Biochemist: The target is a zinc finger DksA/TraR C4-type domain-containing protein from the Parcubacteria group: MSHLSEKELQNLKEQLEKEAGEIESRAEVNKRSPEFGSDTETDFSEEADEAEEQSNQLGVQQALKERLADIELALDKMTRGEYGKCEKCGMDIEIEVLQINPESRLCKACKAV

The starting nanobody, numbered sequentially along its chain, is: EVQLVESGGGLVQPGGSLTLSCAASGFTFSLDGMAWYRQAPGKKRELVAGISSFGNTVYMDSVKGRFTISRDNAKNSVYLQMNSLRAEDTAVYYCAALSWSDDGPEYWGQGTLVTVSS

Predicted structure:
């Protein structure tokens, strides 16, 4: 039996599923980045701003992909009864860590290293 | 450079209310969890309230029903509404950004003092 109550585990599962859906929705918006946006004739004065925005979107897109992978791993661990164990030391991950970032794979002590 | 700047602390009588604010810059605020911690003299820092990047909240037992954490991603800000304050709530309150990534850094503000005294 996990150190998490049945209700705590169900709440975390629901949070993970909601987060995965929201990340997938954000990924669809990022696919619409402005490669087919307005082609007005004032493009030279705004090219630096557009390049910076595209770079920021790519960084966010990469973080969302990595986060989705961690979320899916956490959900898989729940089906196997392994959720909530630190991958580095094997001890229980603190509930406060999981409540804020439910896809966490490490306990507080191992994150500090 | 990442900065977290707390404000709103002060002196208040028991039963009173305060709203703490934390303004963030220098990182992608919408991806990280945010939290308020506090440290009373001679005690370890403790989690008071947290809010995930998707809006889920957690509270320590002694503040449930009295404190409310919220975030506004458009303003890169997180708030702690503190009602029905008690003397034991006296502490320095810290805003923290908690990376979604296990390898990512934690960021901390300098703190704002809350004193509850008659």
């Amino acid at each position: 039996m996990s150190h998490l109550s049945e209700k705590e585990l169900q709440n975390l599962k629901e949070q993970l599923e909601k987060e995965a859906g929201e990340i997938e929705s954000r990924a669809e918006v990022n696919k619409r980045s402005p490669e087919f946006g307005s082609d007005t004739e004032t493009d030279f004065s705004e090219e630096a701003d557009e390049a910076e925005e595209q770079s920021n979107q790519l960084g966010v897109q990469q973080a969302l992909k990595e986060r989705l992978a961690d979320i899916e791993l956490a959900l898989d661990k729940m089906t196997r009864g392994e959720y909530g164990k630190c991958e580095k030391c094997g001890m229980d991950i603190e509930i406060e860590v999981l409540q804020i970032n439910p896809e966490s794979r490490l306990c507080k002590a191992c994150k500090a290293v | 450079e990442v900065q977290l700047v707390e404000s709103g602390g002060g002196l208040v009588q028991p039963g009173g209310s305060l709203t703490l604010s934390c303004a963030a810059s220098g990182f992608t605020f919408s991806l990280d969890g945010m939290a308020w911690y506090r440290q009373a003299p001679g005690k370890k820092r403790e989690l008071v309230a947290g809010i995930s990047s998707f809006g889920n909240t957690v509270y320590m037992d002694s503040v449930k029903g009295r404190f409310t954490i919220s975030r506004d991603n458009a303003k890169n800000s997180v708030y702690l509404q503190m009602n029905s304050l008690r003397a034991e709530d006296t502490a320095v309150y810290y805003c923290a950004a908690l990376s979604w990534s296990d390898d990512g850094p934690e960021y901390w503000g300098q703190g704002t003092l809350v004193t509850v005294s008659s």

Structural biologist: All structures and binding effects here are predicted from modelled interfaces, not measured.

Biochemist: How would you classify the effect of D102P, in CDR3, on binding: increased, decreased or unchanged?

Structural biologist: Increased, by prediction. Aspartate forms salt bridges with target R105 and K111 but lies near the negatively charged target D70. Proline gives up those bridges and hydrogen bonds to the target backbone, yet still rests against target R105 and L106, while binder S99 and S101 gain backbone hydrogen bonds to target K111. Relief from repulsion may outweigh the losses. D102P joins the parent sequence.

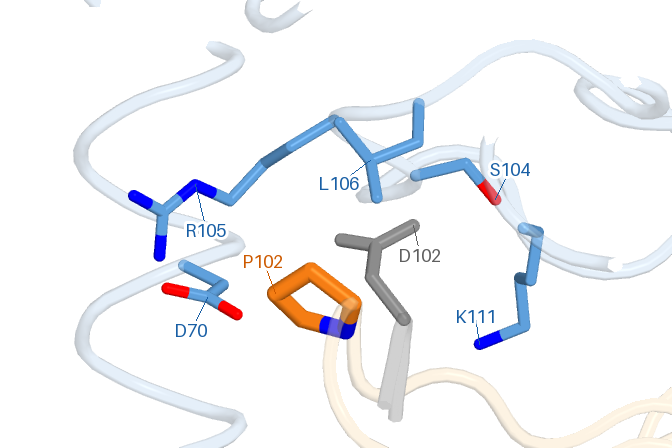
D102P, with the old side chain gray, the new one orange, and target D70, S104, R105, L106 and K111 blue. The close-ups each come from a single predicted structure, whose polar contacts are dashed; the text follows the consensus of the predictions, so the two can differ.

Biochemist: What happens to binding if we go with S53A in CDR2?

Structural biologist: Predicted binding is roughly unchanged. Alanine loses serine's hydrogen bond to target R67 and only grazes that residue, so the bond seems dispensable. The parent sequence keeps serine.

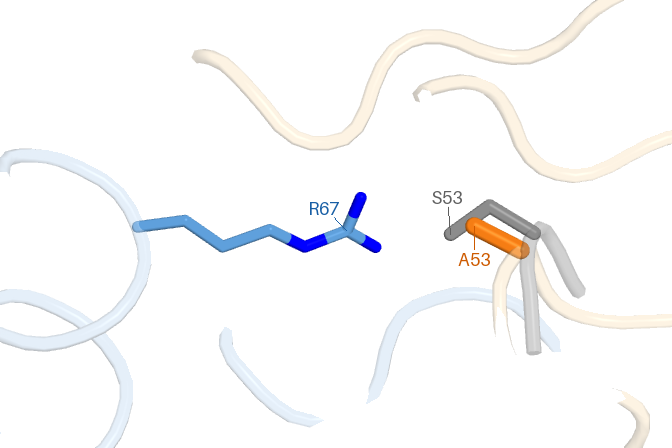
S53A beside target R67.

Biochemist: Is binding preserved in the P102V variant?

Structural biologist: Yes, essentially preserved in the model. Valine also lies against target R105 and L106. Binder Y37 gains a hydrogen bond to target K108, while binder W100 loses contact with target D70. A compact nonpolar side chain apparently suffices, with or without a ring. Proline stays.

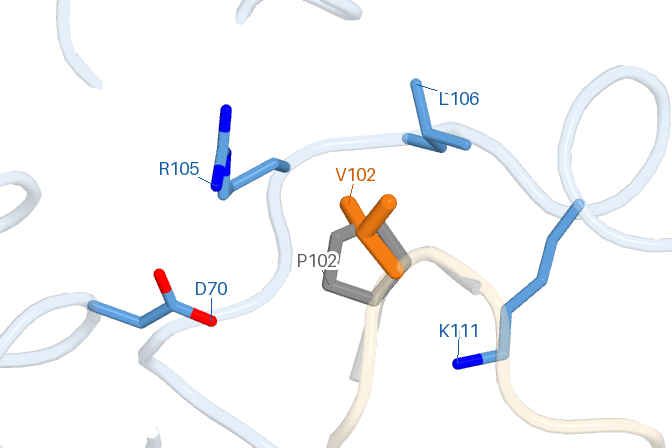
P102V with target D70, R105, L106 and K111.

Biochemist: Does S52D, in CDR2, weaken the interaction?

Structural biologist: Yes, the predicted weakening is large. Serine just brushes target I100, and with aspartate there is no reliable docked structure. A charge beside that hydrophobic side chain may be costly.

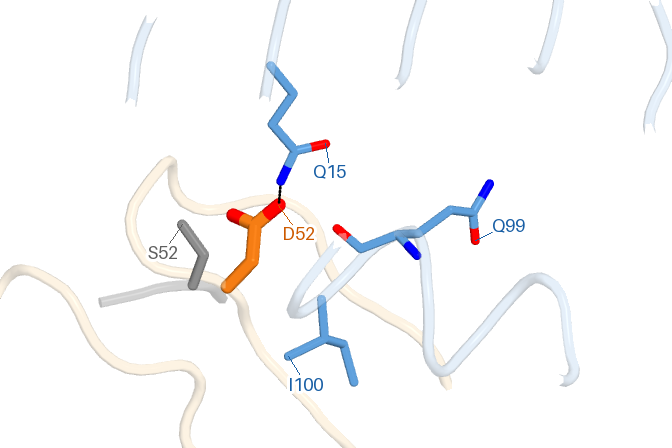
S52D with target Q15, Q99 and I100.

Biochemist: Is binding increased, decreased or unchanged with W100E in CDR3?

Structural biologist: Greatly decreased, in the prediction. Tryptophan spreads across target A63, E66, R67, D70 and E103, whereas the glutamate variant cannot be placed with confidence. It probably sacrifices broad packing and brings negative charge to an already acidic patch.

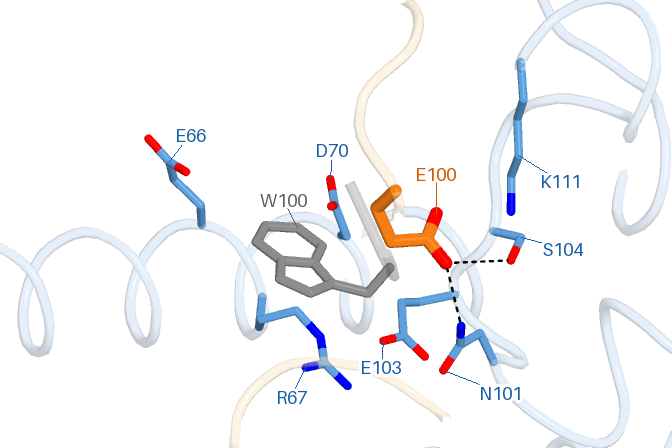
W100E amid target residues including E66, R67, D70 and E103.

Biochemist: What does S101G, next along CDR3, do to binding?

Structural biologist: Modelled binding gets weaker. Both residues hydrogen-bond to target K111 through their backbone, and binder F54 even gains contact with target R26, so the contacts don't explain it. Glycine may make the loop too flexible.

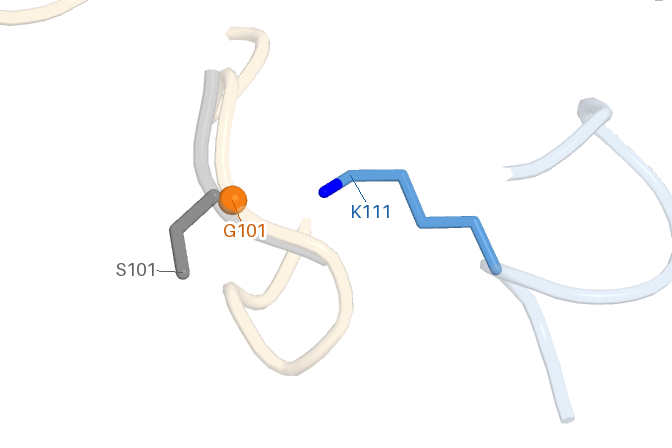
S101G beside target K111.

Biochemist: Does the S99A variant, also in CDR3, preserve binding?

Structural biologist: No, predicted binding is sharply reduced. Serine's backbone bonds to target K111, which alanine could also do, yet no convincing complex emerges. Perhaps the hydroxyl helps hold the loop in shape.

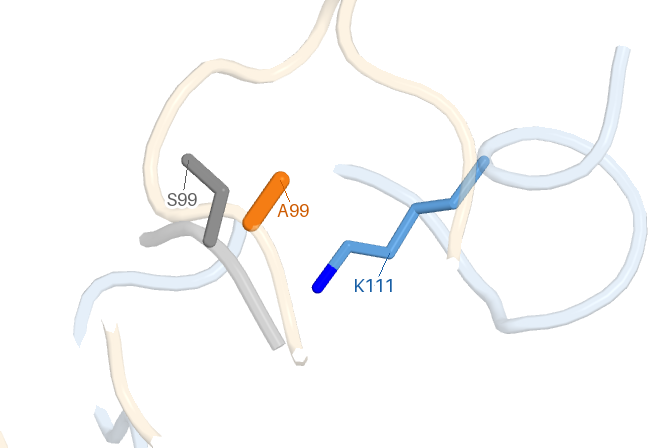
S99A near target K111.

Biochemist: Does L98N, in the same loop, weaken the interaction?

Structural biologist: Yes, severely, according to the model. Leucine packs against target I100, and its backbone bonds to target N101. Asparagine leaves the binding arrangement uncertain, plausibly because a polar amide is a poor substitute for a hydrophobic side chain here.

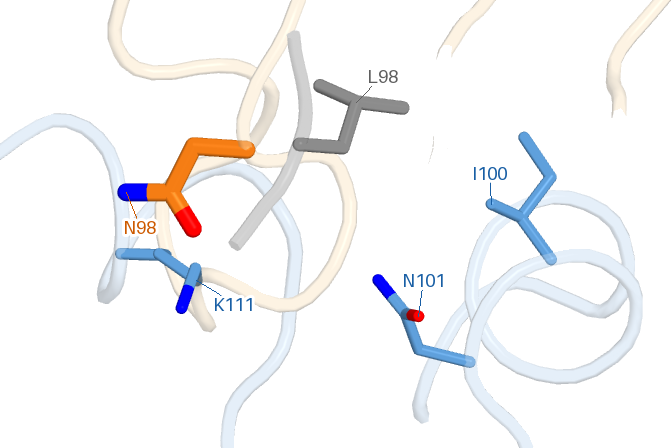
L98N laid onto the parent sequence's pose, with target I100, N101 and K111.

Biochemist: And how would you classify L98P?

Structural biologist: As a large predicted decrease, again without a trustworthy complex. Proline is nonpolar, but it lacks leucine's reach toward target I100, restricts the backbone and has no amide hydrogen. Both replacements suggest that leucine's size and shape matter.

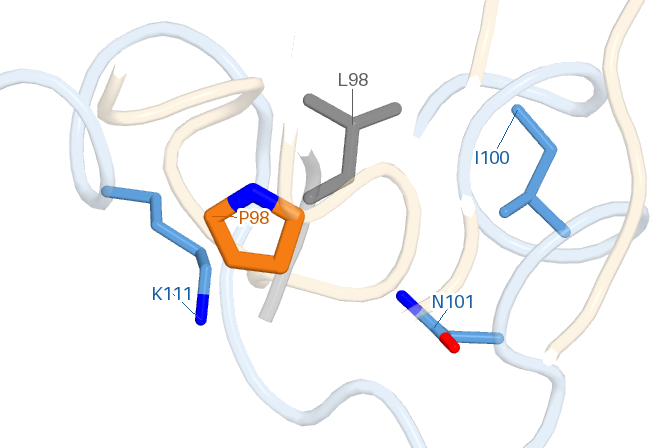
L98P overlaid on the parent sequence's pose, with target I100, N101 and K111.

Biochemist: What happens if we go with I51Y in CDR2?

Structural biologist: Binding is predicted to get much weaker. Isoleucine makes only glancing contact with target I100, and the tyrosine variant has no dependable placement, so contacts say little. The larger ring might disturb the nanobody's own packing beneath CDR2.

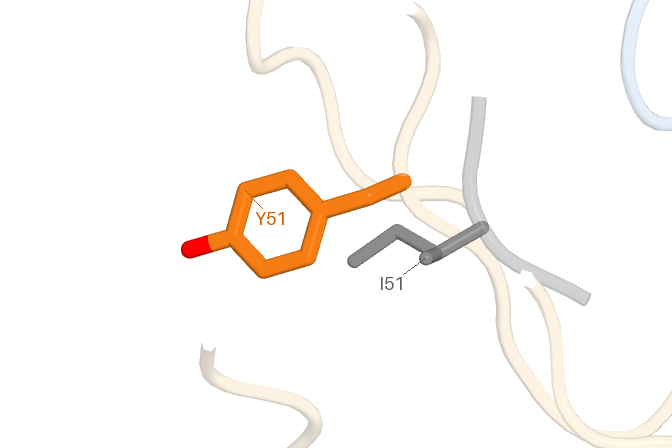
I51Y, with no target residue close enough to draw.

Biochemist: Is binding preserved with S52G in CDR2?

Structural biologist: Preserved and improved, the model suggests. Like serine, glycine only skims target I100, but binder N56 gains hydrogen bonds to target Q15 and the backbone of target Q99, and framework Y37 gains one to target K108. Considering aspartate's result too, less bulk may let CDR2 settle better. The parent sequence now carries S52G and D102P.

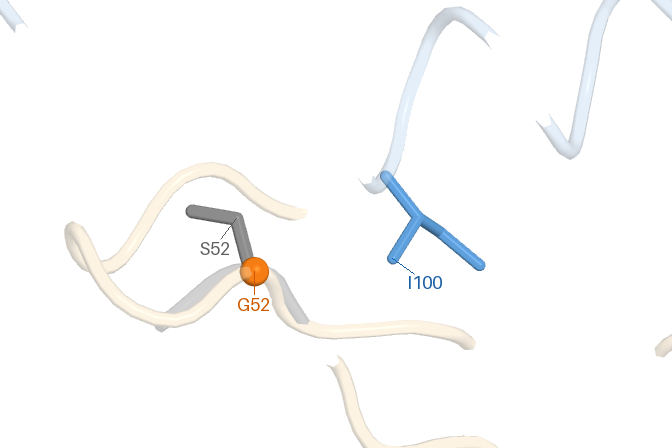
S52G beside target I100.

Biochemist: Does G50V, also in CDR2, weaken the interaction?

Structural biologist: Yes, by a wide margin in the prediction. Glycine sits at the edge of contact with target I100, and valine yields no credible bound structure. There may be no room for a branched side chain.

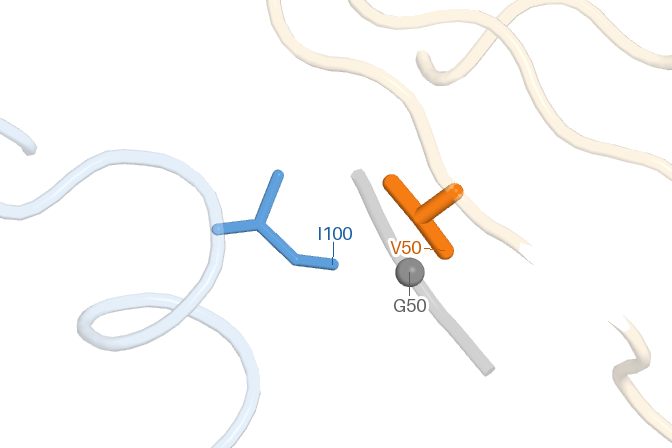
G50V near target I100.

Biochemist: For F54Y in CDR2, is binding increased, decreased or unchanged?

Structural biologist: Decreased, as computed. Tyrosine keeps phenylalanine's contacts with target E19, E22 and I23 but loses target R67. Binder S99 also loses a backbone hydrogen bond to target N101, and binder W100 trades target A63 for E103. The added hydroxyl may fit poorly against these helices, nudging the interface.

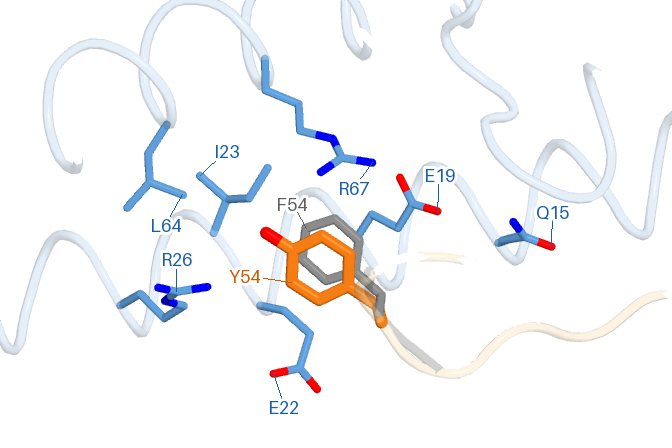
F54Y among target residues including E19, E22, I23 and R67.

Biochemist: What happens to binding with G104I in CDR3?

Structural biologist: It is predicted to improve. The backbone hydrogen bond to target K111 persists, and binder W100 gains contact with target E103, but binder F54, L98 and S99 lose contacts with target R67, I100 and N101, respectively. That doesn't readily explain a gain; replacing glycine may steady the loop. G104I enters the parent sequence.

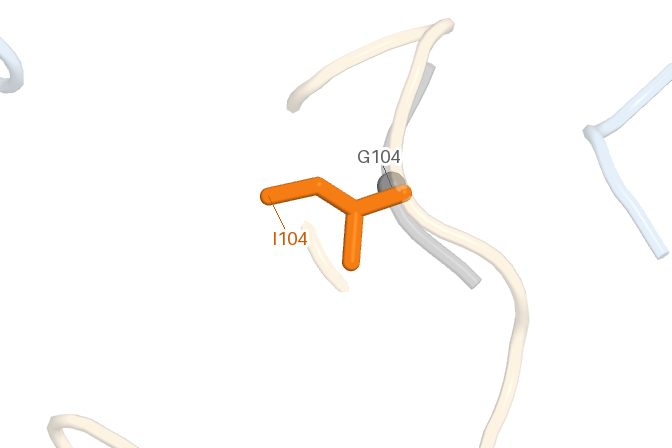
G104I, with no target residue within drawing range.

Biochemist: Is binding preserved in the F54N variant, back in CDR2?

Structural biologist: No, it's greatly reduced in the model. The ring's packing against target E19, E22 and I23 disappears, and asparagine bonds to the backbone of target Q99 as the nanobody shifts. Framework K44 and R45 reach the target's C-terminus, while binder Y37, L47 and S53 lose their contacts with target K108, E96 and R67. Phenylalanine appears to anchor the original orientation.

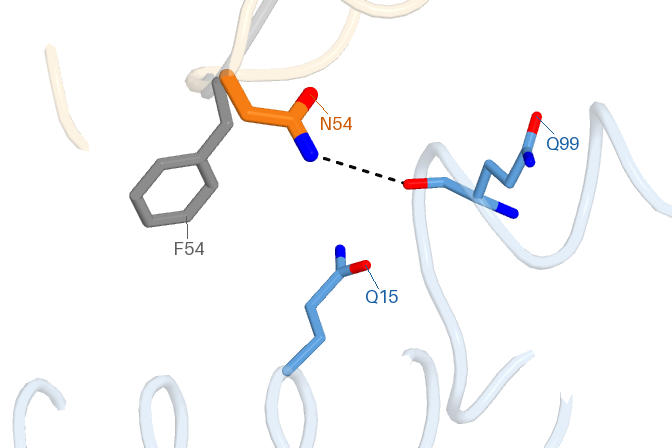
F54N, with the old binder laid onto the new pose, beside target Q15 and Q99.

Biochemist: Does I104V, in CDR3, weaken the interaction?

Structural biologist: No, the predicted interaction is essentially unaffected. Valine retains the backbone bond to target K111. Both side chains branch close to the backbone, so they could restrain the loop similarly. Isoleucine stays.

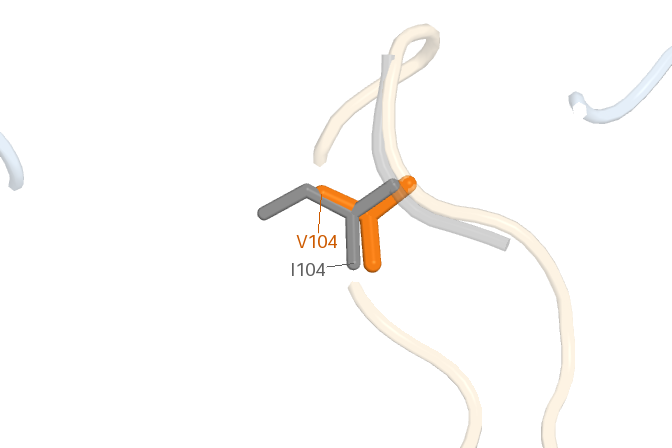
I104V, with no target residue near enough to show.

Biochemist: How would you classify S101D, in the same loop?

Structural biologist: About unchanged, by prediction. The backbone bond to target K111 survives, and although aspartate sits near the like-charged target E66, binder F54 regains contact with target R67. Given glycine's result, having a side chain here may matter more than its charge. The parent sequence keeps serine.

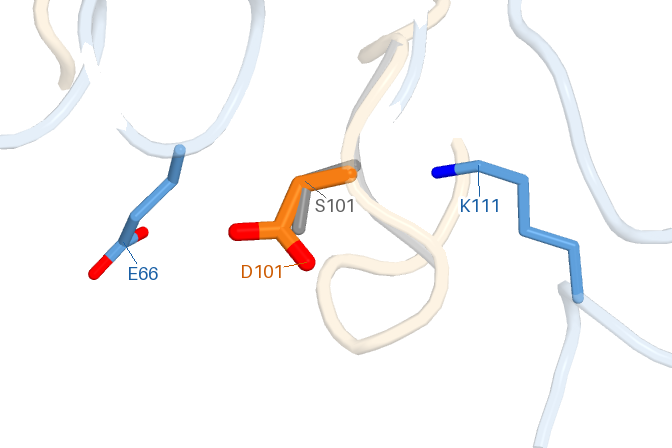
S101D with target E66 and K111.

Biochemist: Which variant ranks best overall?

Structural biologist: The one combining S52G, D102P and G104I, which has a confidently modelled interface and is predicted to bind far better than the start: EVQLVESGGGLVQPGGSLTLSCAASGFTFSLDGMAWYRQAPGKKRELVAGIGSFGNTVYMDSVKGRFTISRDNAKNSVYLQMNSLRAEDTAVYYCAALSWSPDIPEYWGQGTLVTVSS

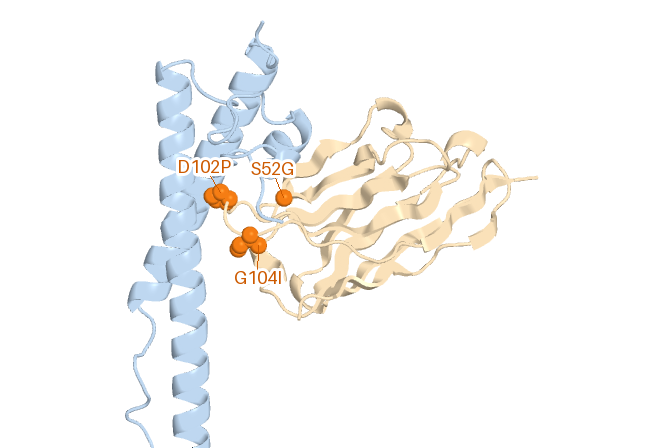
The final complex, with the target pale blue, the binder pale orange and the side chains changed from the start as orange spheres.

Biochemist: So what does this target want from a binder?

Structural biologist: The predictions favor two aromatic anchors: binder F54 against target E19, E22 and I23, and binder W100 across target E66, R67, D70, N101 and E103. Around them, binder N56 and V58 meet target Q99 and I100, binder L47 lies against target E96, and binder Y37 and E106 engage target K108.

In CDR3, they favor a backbone presented for hydrogen bonding, from binder L98 to target N101 and from binder S99, S101 and I104 to target K111. That goes with leucine at 98, serine at 99, serine or aspartate at 101, and isoleucine or valine at 104. Binder position 102 suits proline or valine against target R105 and L106, while 50 and 52 do best as glycine.

On the binder, they disfavor acidic residues at 52, 100 and 102, extra bulk at 50 and 51, tyrosine or asparagine at 54, asparagine or proline at 98, alanine at 99, and glycine at 101 or 104.